The binder, an antibody Fv, covers a surface of a bacterial HIRAN domain-containing protein made up of a helix, the edges of several strands and the loops beside them. Aromatic side chains lie among charged ones across this patch. All structures and binding effects described here come from computation and have not been measured in a laboratory.

Target: MTSIAVAGSRFRNREYLEKELEKSKIYYLTREKDNLYDEKAIKIVGETGYVIGYVPRKENYILSNLLDGGKLLYCRVTEYNLYEDCIYANVYLSYKDVIETVENSLKMVLDKSRIKLIN

Starting Fv: VH: QVQLPESGPRLVKPSETLSLTCSVSGESISKSGVAYTWIRQHPGKGLEWIGNIYFTGIDFYSPSLKTRLTISIDTSKNQFYLRLNSATAADTAVYYCARSPIADNPELVTPDNKPVWGQGTTVTVSS VL: DIVMTQSPLSLPVTPGEPASISCRSSQSLHDGYGKDFLDWYLQKPGQSPQLLIYLASRRYSGVPDRFSGSGSGTYFTLKISRVEAEDVGVYYCMQSFDFPYTFGQGTKVEIK

Modelled complex:
């Protein structure tokens, strides 16, 4: 578990961020390999696929290696103040075998959404 | 293959509600990574974005239409809808529904999420 | 609302000739992470619009390489290196940076 301050949220549509953050506290981490400014960039993505921001550059090294190694990462927003452009979250690791097990039984909300968003 | 036929009345009287349905075939409308969109084109004019809806029910409307406009989604019927209250002659247009990858996340521009537009349906508002 | 202004609005062309269309936005479409949220569409006669270019310069899959997009911030250009008869129609730029999404007025390309 790693705590982060979401970077770049000030470049996103505030009305959209309000609607996403009101609806969900769970967000998924995906690589943005074609990022011109940061080769290790990691997007923070809602279940619709909309980007709320980025993992801060200083936290990218280990997390990008985990994602590139095939691990699934998500975060839980702990608090936010969009007027101050502040969103804080805790990052968690998810295991691939948990996703495969749930796929066979019934739709656990988190697993199905993560598979669709990442792929 | 994904198709998005539009349906609904082609003639609407002034002050009545313009109601359209977009039926999604070839995939589940409960698809993340895409936006379901209404766009219209007035006679001889350009394209106008009306609004988006996502499978979660989150929606966004053009401010010029917002007070009269509802976009809704029914995942059990694999359909999404346009309702435009208090129709006027200015609402006469070809209406398109579309599905496209969410613009903010370009890695969603994949063959599975390719933009798909309906064929368009002409709605005339006339007394 | 972000206003998108296209020029020219009408573009008669001779097949084999290059063509260029510009699009200007009333505010920057740049997200601070190297992306410009500007798309180009073509609406051929009697058809629904089809995506040509996304993120200002990225050619959508299956679009011929004679189409190219460039620009950043508030000024963008679509170029057709050698116009073919099938390229006739109305070209639109659209910004997807902020709601409401908005289109340019359209540029009608036709054979003269």
């Amino acid at each position: 578990m790693t705590s982060i301050a979401v970077a770049g949220s000030r470049f996103r549509n505030r009305e959209y961020l309000e609607k996403e953050l009101e609806k969900s506290k769970i967000y998924y981490l995906t690589r943005e390999k074609d990022n011109l400014y940061d080769e290790k960039a990691i997007k923070i993505v809602g279940e619709t696929g909309y980007v709320i921001g980025y993992v801060p550059r200083k936290e990218n090294y280990i997390l990008s290696n985990l994602l590139d190694g095939g691990k699934l990462l998500y975060c839980r927003v702990t608090e936010y103040n969009l007027y101050e452009d502040c969103i804080y979250a805790n990052v968690y690791l998810s295991y691939k075998d948990v996703i495969e097990t749930v796929e066979n039984s019934l739709k656990m909300v988190l697993d199905k959404s993560r598979i669709k968003l990442i792929n | 293959q994904v198709q998005l036929p539009e349906s609904g009345p082609r003639l609407v009287k002034p002050s009545e509600t313009l109601s359209l349905t977009c039926s999604v075939s070839g995939e589940s409308i409960s698809k993340s990574g895409v936006a379901y969109t209404w766009i219209r084109q007035h006679p001889g004019k350009g394209l106008e974005w009306i609004g988006n809806i996502y499978f979660t029910g989150i929606d966004f409307y053009s401010p010029s239409l917002k007070t009269r406009l509802t976009i809704s989604i029914d995942t059990s019927k694999n359909q999404f809808y346009l309702r435009l209250n208090s129709a006027t002659a200015a609402d006469t247009a070809v209406y398109y529904c579309a599905r496209s990858p969410i613009a903010d996340n370009p890695e969603l521009v994949t063959p599975d999420n390719k933009p798909v537009w309906g064929q368009g349906t002409t709605v005339t508002v006339s007394s | 609302d972000i206003v998108m202004t296209q020029s020219p609005l009408s573009l008669p062309v001779t097949p084999g000739e290059p063509a260029s269309i510009s699009c200007r936005s009333s505010q920057s479409l740049h997200d601070g992470y190297g992306k410009d949220f500007l798309d180009w569409y073509l609406q051929k006669p009697g058809q629904s619009p089809q995506l040509l270019i996304y993120l200002a310069s990225r050619r959508y899959s299956g679009v011929p390489d004679r189409f190219s997009g460039s620009g950043s911030g508030t000024y963008f250009t679509l170029k057709i290196s050698r116009v073919e008869a099938e390229d006739v129609g109305v070209y639109y730029c659209m910004q997807s940076f902020d709601f409401p999404y908005t289109f340019g007025q359209g540029t009608k390309v036709e054979i003269k």

HC and LC mark the binder's heavy and light chains, numbered sequentially rather than by an antibody scheme. Residues without either mark belong to the target.

At the start, CDR-H2 lies along the helix at Glu15, Tyr16, Lys19, Glu20 and Lys23. CDR-H3 covers the stretch from Thr48 to Val51 and reaches Arg12 and Lys43. The light chain meets Phe11, Arg12, Asn13, Tyr54 and the loop from Glu32 to Tyr37.

Carrying LC H30M, the first mutant probably binds about as well as the starting design. In CDR-L1, LC His30 rests against Tyr37, whereas methionine finds no lasting partner. Nearby, LC Tyr33 shifts from Gly8 toward Asn35, and LC Lys35 comes close to the like-charged Arg12. The histidine's packing seems dispensable, but the change brings no advantage and is not kept.

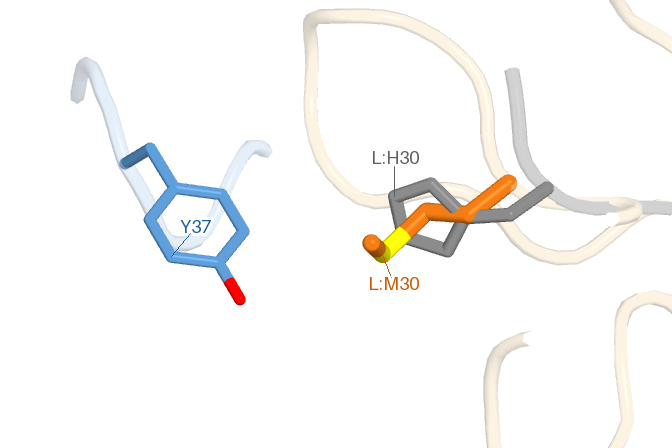
LC H30M beside Tyr37, with the old side chain in gray, the new one in orange and target residues in blue. Only one of the repeated predictions is pictured each time, with dashes for its possible hydrogen bonds; some don't hold up in repeat predictions, and the text doesn't count them.

Given HC F60L and LC Y33S, the mutant is expected to far surpass the starting design in binding. In CDR-H2, leucine keeps the phenylalanine's contacts with Glu15 and Tyr16 but leaves Lys19. In CDR-L1, the tyrosine lay against Gly8, Phe11 and Tyr54 and hydrogen-bonded to the Gly8 backbone. Serine gives these up, and its main chain bonds to that of Leu36.

LC Lys35 also gains a salt bridge to Asp34 and HC Phe55 reaches Thr48, while HC Asp104 loses its bond to the Val51 backbone and LC His30 stops packing against Tyr37. Smaller side chains may let the loops settle more closely, though neither change can be credited alone. Both carry forward in the best design so far.

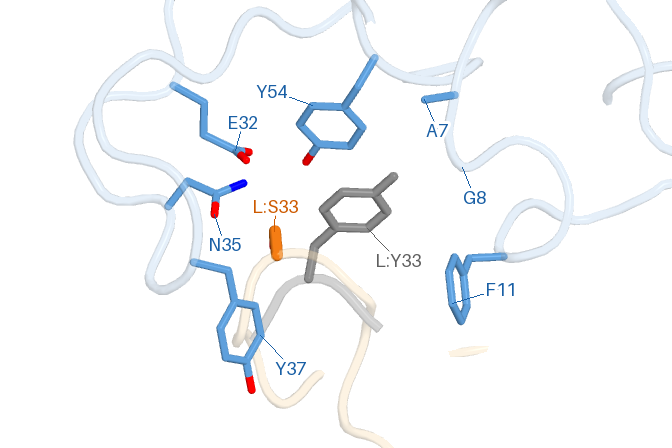
LC Y33S, with Gly8, Phe11, Glu32, Asn35, Tyr37 and Tyr54 among the target residues drawn.

For LC G34W, the predicted effect on binding is essentially nil. The CDR-L1 glycine only grazes Leu36 and Tyr37, while tryptophan spreads across Asp34, Asn35, Leu36 and Tyr37. However, the bonds from LC Ser33 to Leu36 and from LC His30 to Tyr37 disappear. The added packing may merely offset those losses, and the glycine stays.

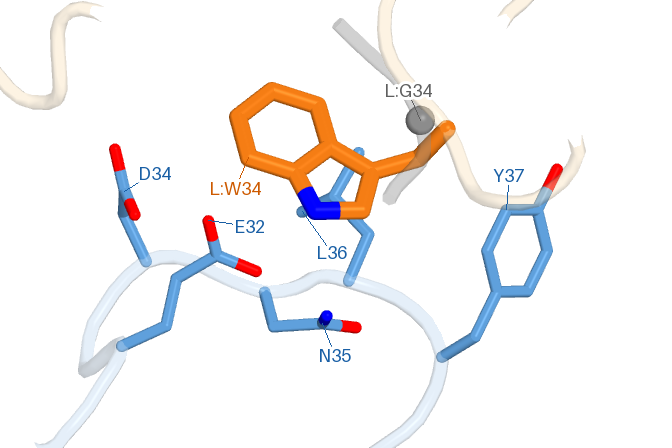
LC G34W next to Glu32, Asp34, Asn35, Leu36 and Tyr37.

With HC L60Y and HC L108E, the mutant is probably a much weaker binder than the best design so far. HC Leu60 sits against Glu15 and Tyr16, and HC Leu108 in CDR-H3 has no stable contact at this stage. The mutant cannot be placed reliably on the target, so its contacts are unknown. A larger, more polar ring at the helix or a new charge in CDR-H3 could be responsible. Both changes are dropped.

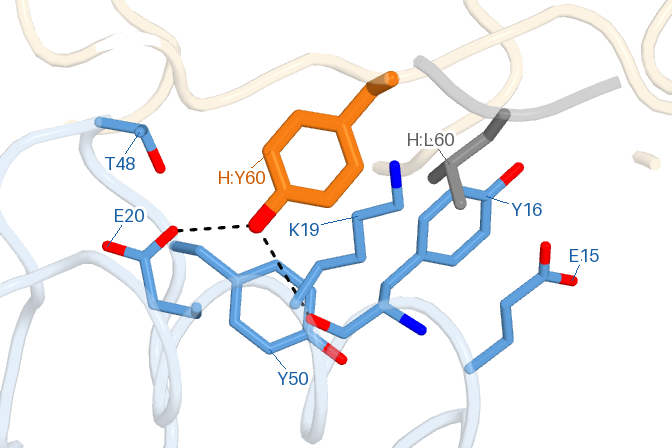
HC L60Y, drawn with Glu15, Tyr16, Lys19, Glu20, Thr48 and Tyr50.

Given HC Y54W and HC T56N, both in CDR-H2, the mutant is expected to roughly equal the best design so far. Tryptophan touches Tyr16 and Thr48 as the tyrosine does, and adds a hydrogen bond to Tyr16. Asparagine keeps the main-chain bond to Lys23 but loses the threonine's packing against Glu47 and Thr48. The changes may be individually neutral or may cancel, and neither is kept.

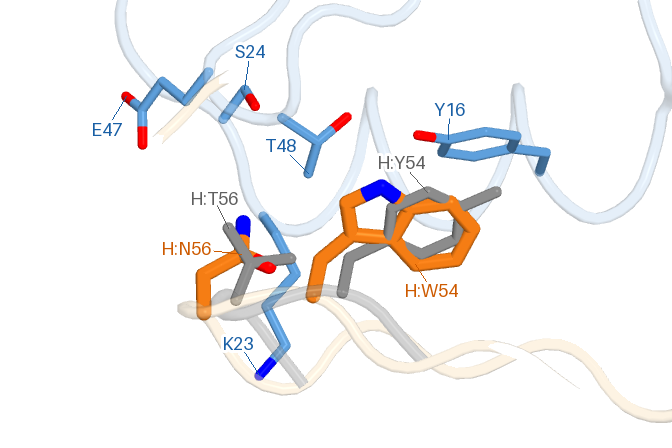
HC Y54W and HC T56N near Tyr16, Lys23, Ser24, Glu47 and Thr48.

The predicted effect of HC D112E is an increase in binding. Neither aspartate nor glutamate at this CDR-H3 position holds a steady contact with the target, so direct contacts do not explain the gain. Elsewhere in the loop, HC Asp104 regains its packing and backbone bond with Val51, which suggests an indirect effect on loop shape. HC Glu112 joins the best design so far.

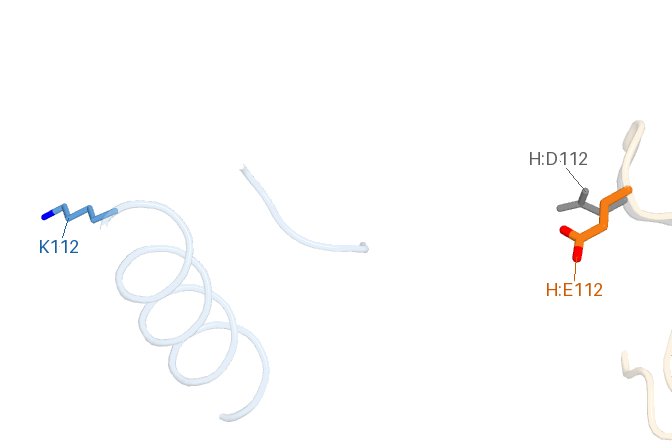
HC D112E, shown with the target's Lys112.

Carrying LC K35Y, the mutant probably binds no differently from the best design so far. The CDR-L1 lysine forms salt bridges with Glu32 and Asp34. Tyrosine lies against both and hydrogen-bonds to Asp34, while LC Ser33 picks up bonds to Glu32, Asn35 and Tyr54. This acidic spot apparently accepts neutral hydrogen bonding in place of charge pairing. The lysine remains.

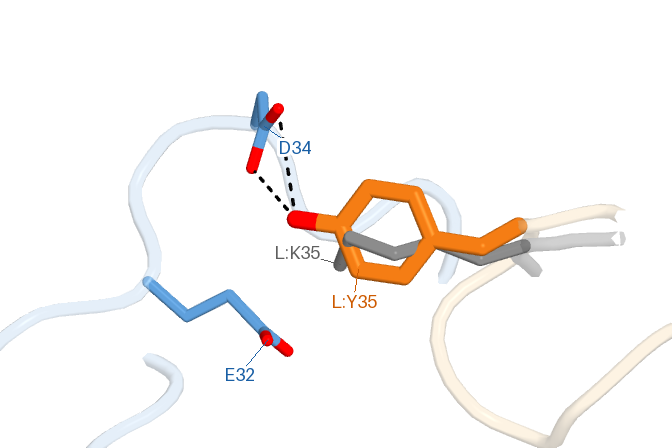
LC K35Y facing Glu32 and Asp34.

Given HC I58M and HC E107I, the mutant is expected to fall far short of the best design so far in binding. HC Ile58 nestles among Tyr16, Lys19, Glu20 and Lys23, and HC Glu107 in CDR-H3 pairs with Lys43. No trustworthy pose emerges for the mutant. Methionine is more flexible than the branched isoleucine it replaces, and isoleucine cannot form a salt bridge, so either change could be costly. Neither carries forward.

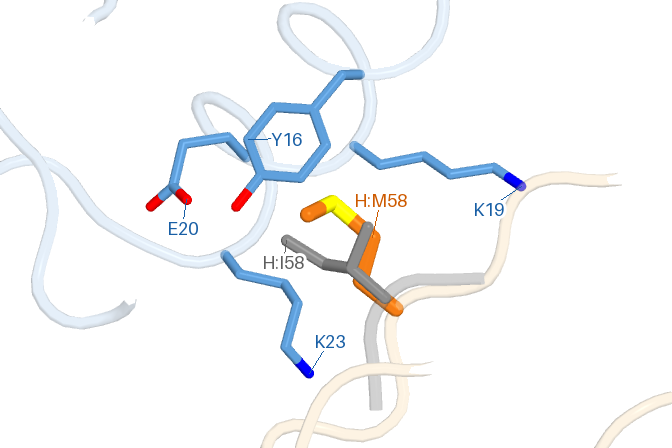
HC I58M with Tyr16, Lys19, Glu20 and Lys23, the mutant overlaid on the earlier design's pose.

For HC Y54D, the prediction is a large decrease in binding. The tyrosine ring spans Tyr16 and Thr48, and with aspartate the model finds no dependable placement for the binder. A short, charged side chain presumably cannot fill this space and may be repelled by nearby Glu20. Together with the tolerated tryptophan, this points to a need for a large aromatic residue. The tyrosine stays.

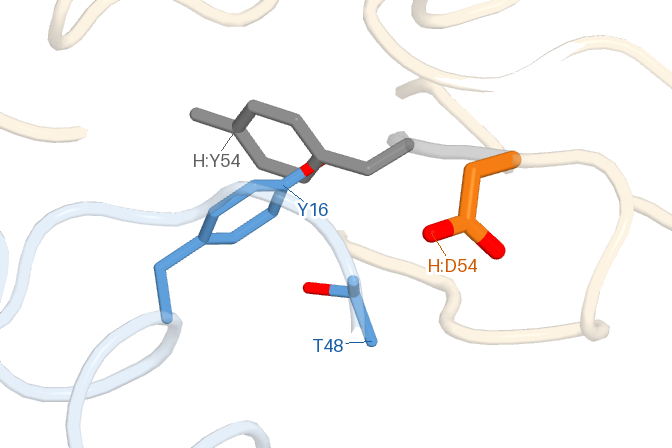
HC Y54D at Tyr16 and Thr48.

With HC D104N, the mutant is probably a stronger binder than the best design so far. Asparagine retains the aspartate's packing against Tyr50 and Val51 and its bond to the Val51 backbone, but loses the salt bridge to Arg12. A neutral amide may be cheaper to bury here than a carboxylate, and Arg12 still has LC Asp31 as a partner. The change is kept.

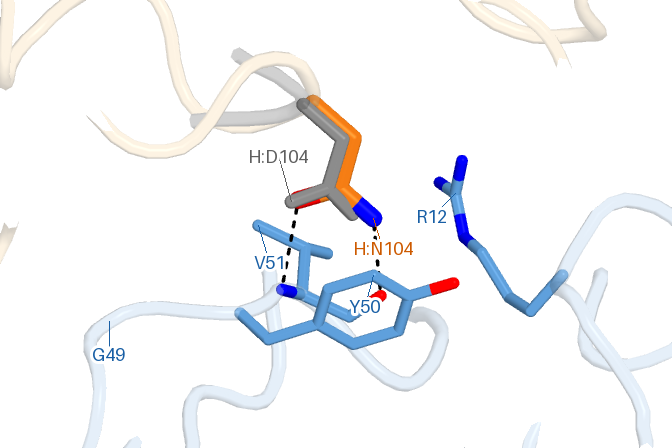
HC D104N among Arg12, Gly49, Tyr50 and Val51.

Given HC D59E, the mutant is expected to match the best design so far in binding. The CDR-H2 aspartate holds Lys19 through its main chain and through a salt bridge. The longer glutamate keeps only the main-chain bond, so the salt bridge appears to add little. The aspartate is retained.

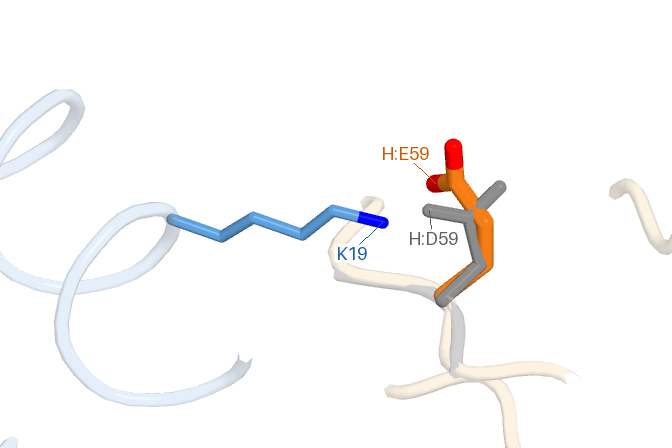
HC D59E alongside Lys19.

The computed effect of HC N104W is a decrease in binding. Asparagine fits against Tyr50 and Val51 and bonds to the backbone there, whereas tryptophan makes no lasting contact with the target. HC Glu107 also ends up near the like-charged Asp34. The site seems to suit a compact polar side chain and to have no room for an indole, so the asparagine stays.

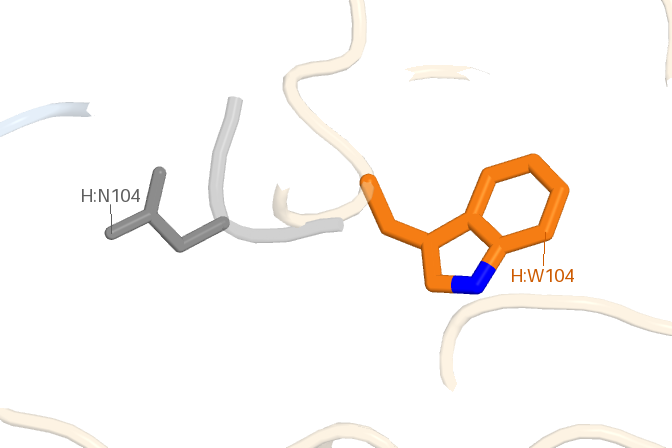
HC N104W, with the earlier binder overlaid on the new pose and no target residue near enough to draw.

Carrying HC I58H and HC I102S, the mutant probably binds far more weakly than the best design so far. Histidine still touches Lys19, Glu20 and Lys23, but trades Tyr16 for Thr48. In CDR-H3, isoleucine lies on Gly49 and Tyr50, and serine only brushes that loop. HC Phe55 loses Glu47 and Thr48 as well. Reduced hydrophobic packing is a likely cause, though each change's share is unknown. Both are discarded.

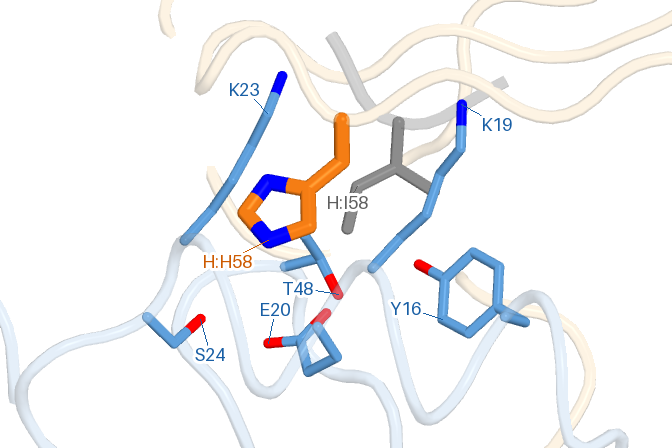
HC I58H with Tyr16, Lys19, Glu20, Lys23, Ser24 and Thr48.

Given LC G34R, the mutant is expected to bind on a par with the best design so far. Arginine leans on Tyr37, which glycine scarcely reaches. As with tryptophan, the bonds from LC His30 to Tyr37 and from LC Ser33 to Leu36 are lost. Bulk here again seems to exchange one set of contacts for another, and the change is not kept.

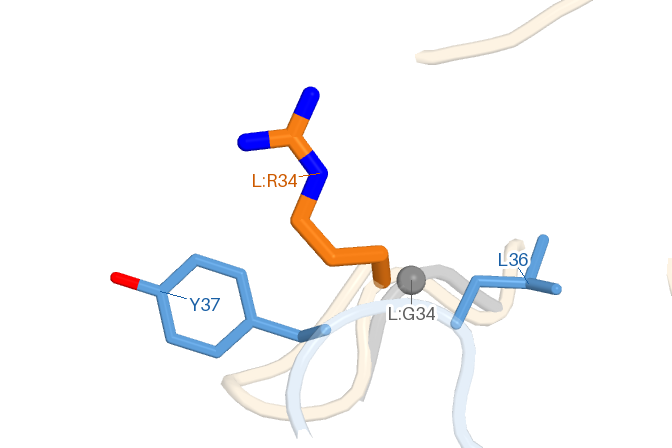
LC G34R close to Leu36 and Tyr37.

For LC R58K, the model predicts no appreciable effect on binding. The CDR-L2 arginine forms a salt bridge with Asp34, which the shorter lysine does not maintain. LC Lys35 also pairs with Asp34, perhaps making this bridge redundant. The arginine remains.

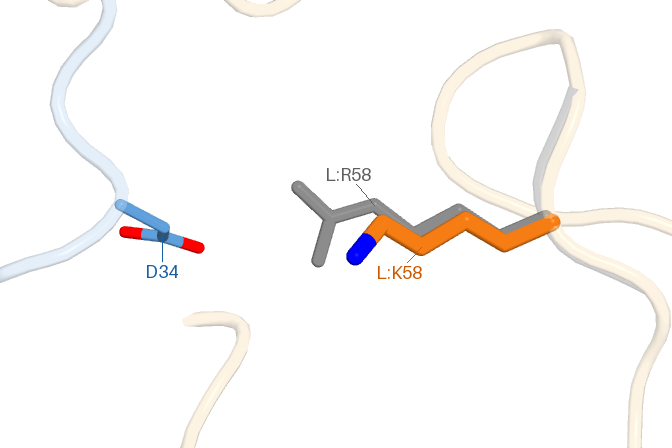
LC R58K and the target's Asp34.

With HC Y54K and LC F97Y, the mutant is probably a weaker binder than the best design so far. Lysine keeps the tyrosine's contacts with Tyr16 and Thr48, hydrogen-bonds to both and forms a salt bridge with Glu20. In CDR-L3, the phenylalanine just reaches Phe11, and tyrosine has no stable contact. HC Phe55 leaves Glu47, and LC Asp31 loses Arg12. The new polar bonds may not make up for these losses and the missing ring at HC 54, but the two changes cannot be separated. Neither is kept.

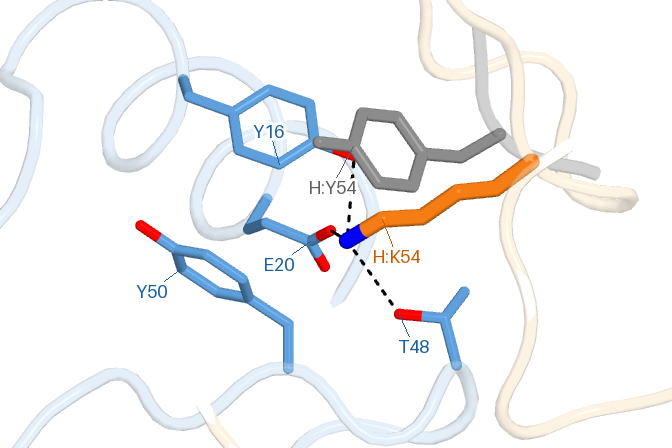
HC Y54K amid Tyr16, Glu20, Thr48 and Tyr50.

The best design overall carries HC F60L, HC D104N, HC D112E and LC Y33S. It is predicted to bind far better than the starting design, with a confidently modelled interface.

Final Fv: VH: QVQLPESGPRLVKPSETLSLTCSVSGESISKSGVAYTWIRQHPGKGLEWIGNIYFTGIDLYSPSLKTRLTISIDTSKNQFYLRLNSATAADTAVYYCARSPIANNPELVTPENKPVWGQGTTVTVSS VL: DIVMTQSPLSLPVTPGEPASISCRSSQSLHDGSGKDFLDWYLQKPGQSPQLLIYLASRRYSGVPDRFSGSGSGTYFTLKISRVEAEDVGVYYCMQSFDFPYTFGQGTKVEIK

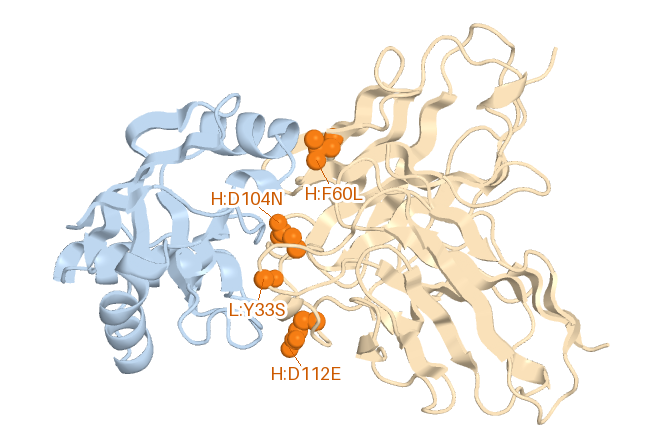
The whole final complex, with the target in pale blue, the binder in pale orange and side chains that differ from the start as orange spheres.

The predictions favor a binder that grips the helix around Tyr16 and the stretch from Glu47 to Val51 with its heavy chain. HC 54 does best with a large aromatic side chain. At HC 104, a small neutral amide that can bond to the Val51 backbone is preferred, and glutamate is favored over aspartate at HC 112, probably indirectly. Evidence from paired changes also supports isoleucine at HC 58 and HC 102, leucine at HC 60 together with serine at LC 33, and keeping HC Glu107 opposite Lys43.

The light-chain positions 30, 34, 35 and 58 tolerate the replacements tried, with no predicted gain, and several salt bridges prove expendable. The predictions argue against charge at HC 54, especially aspartate, against bulk at HC 104, and against making the hydrophobic contacts of CDR-H2 and CDR-H3 more polar.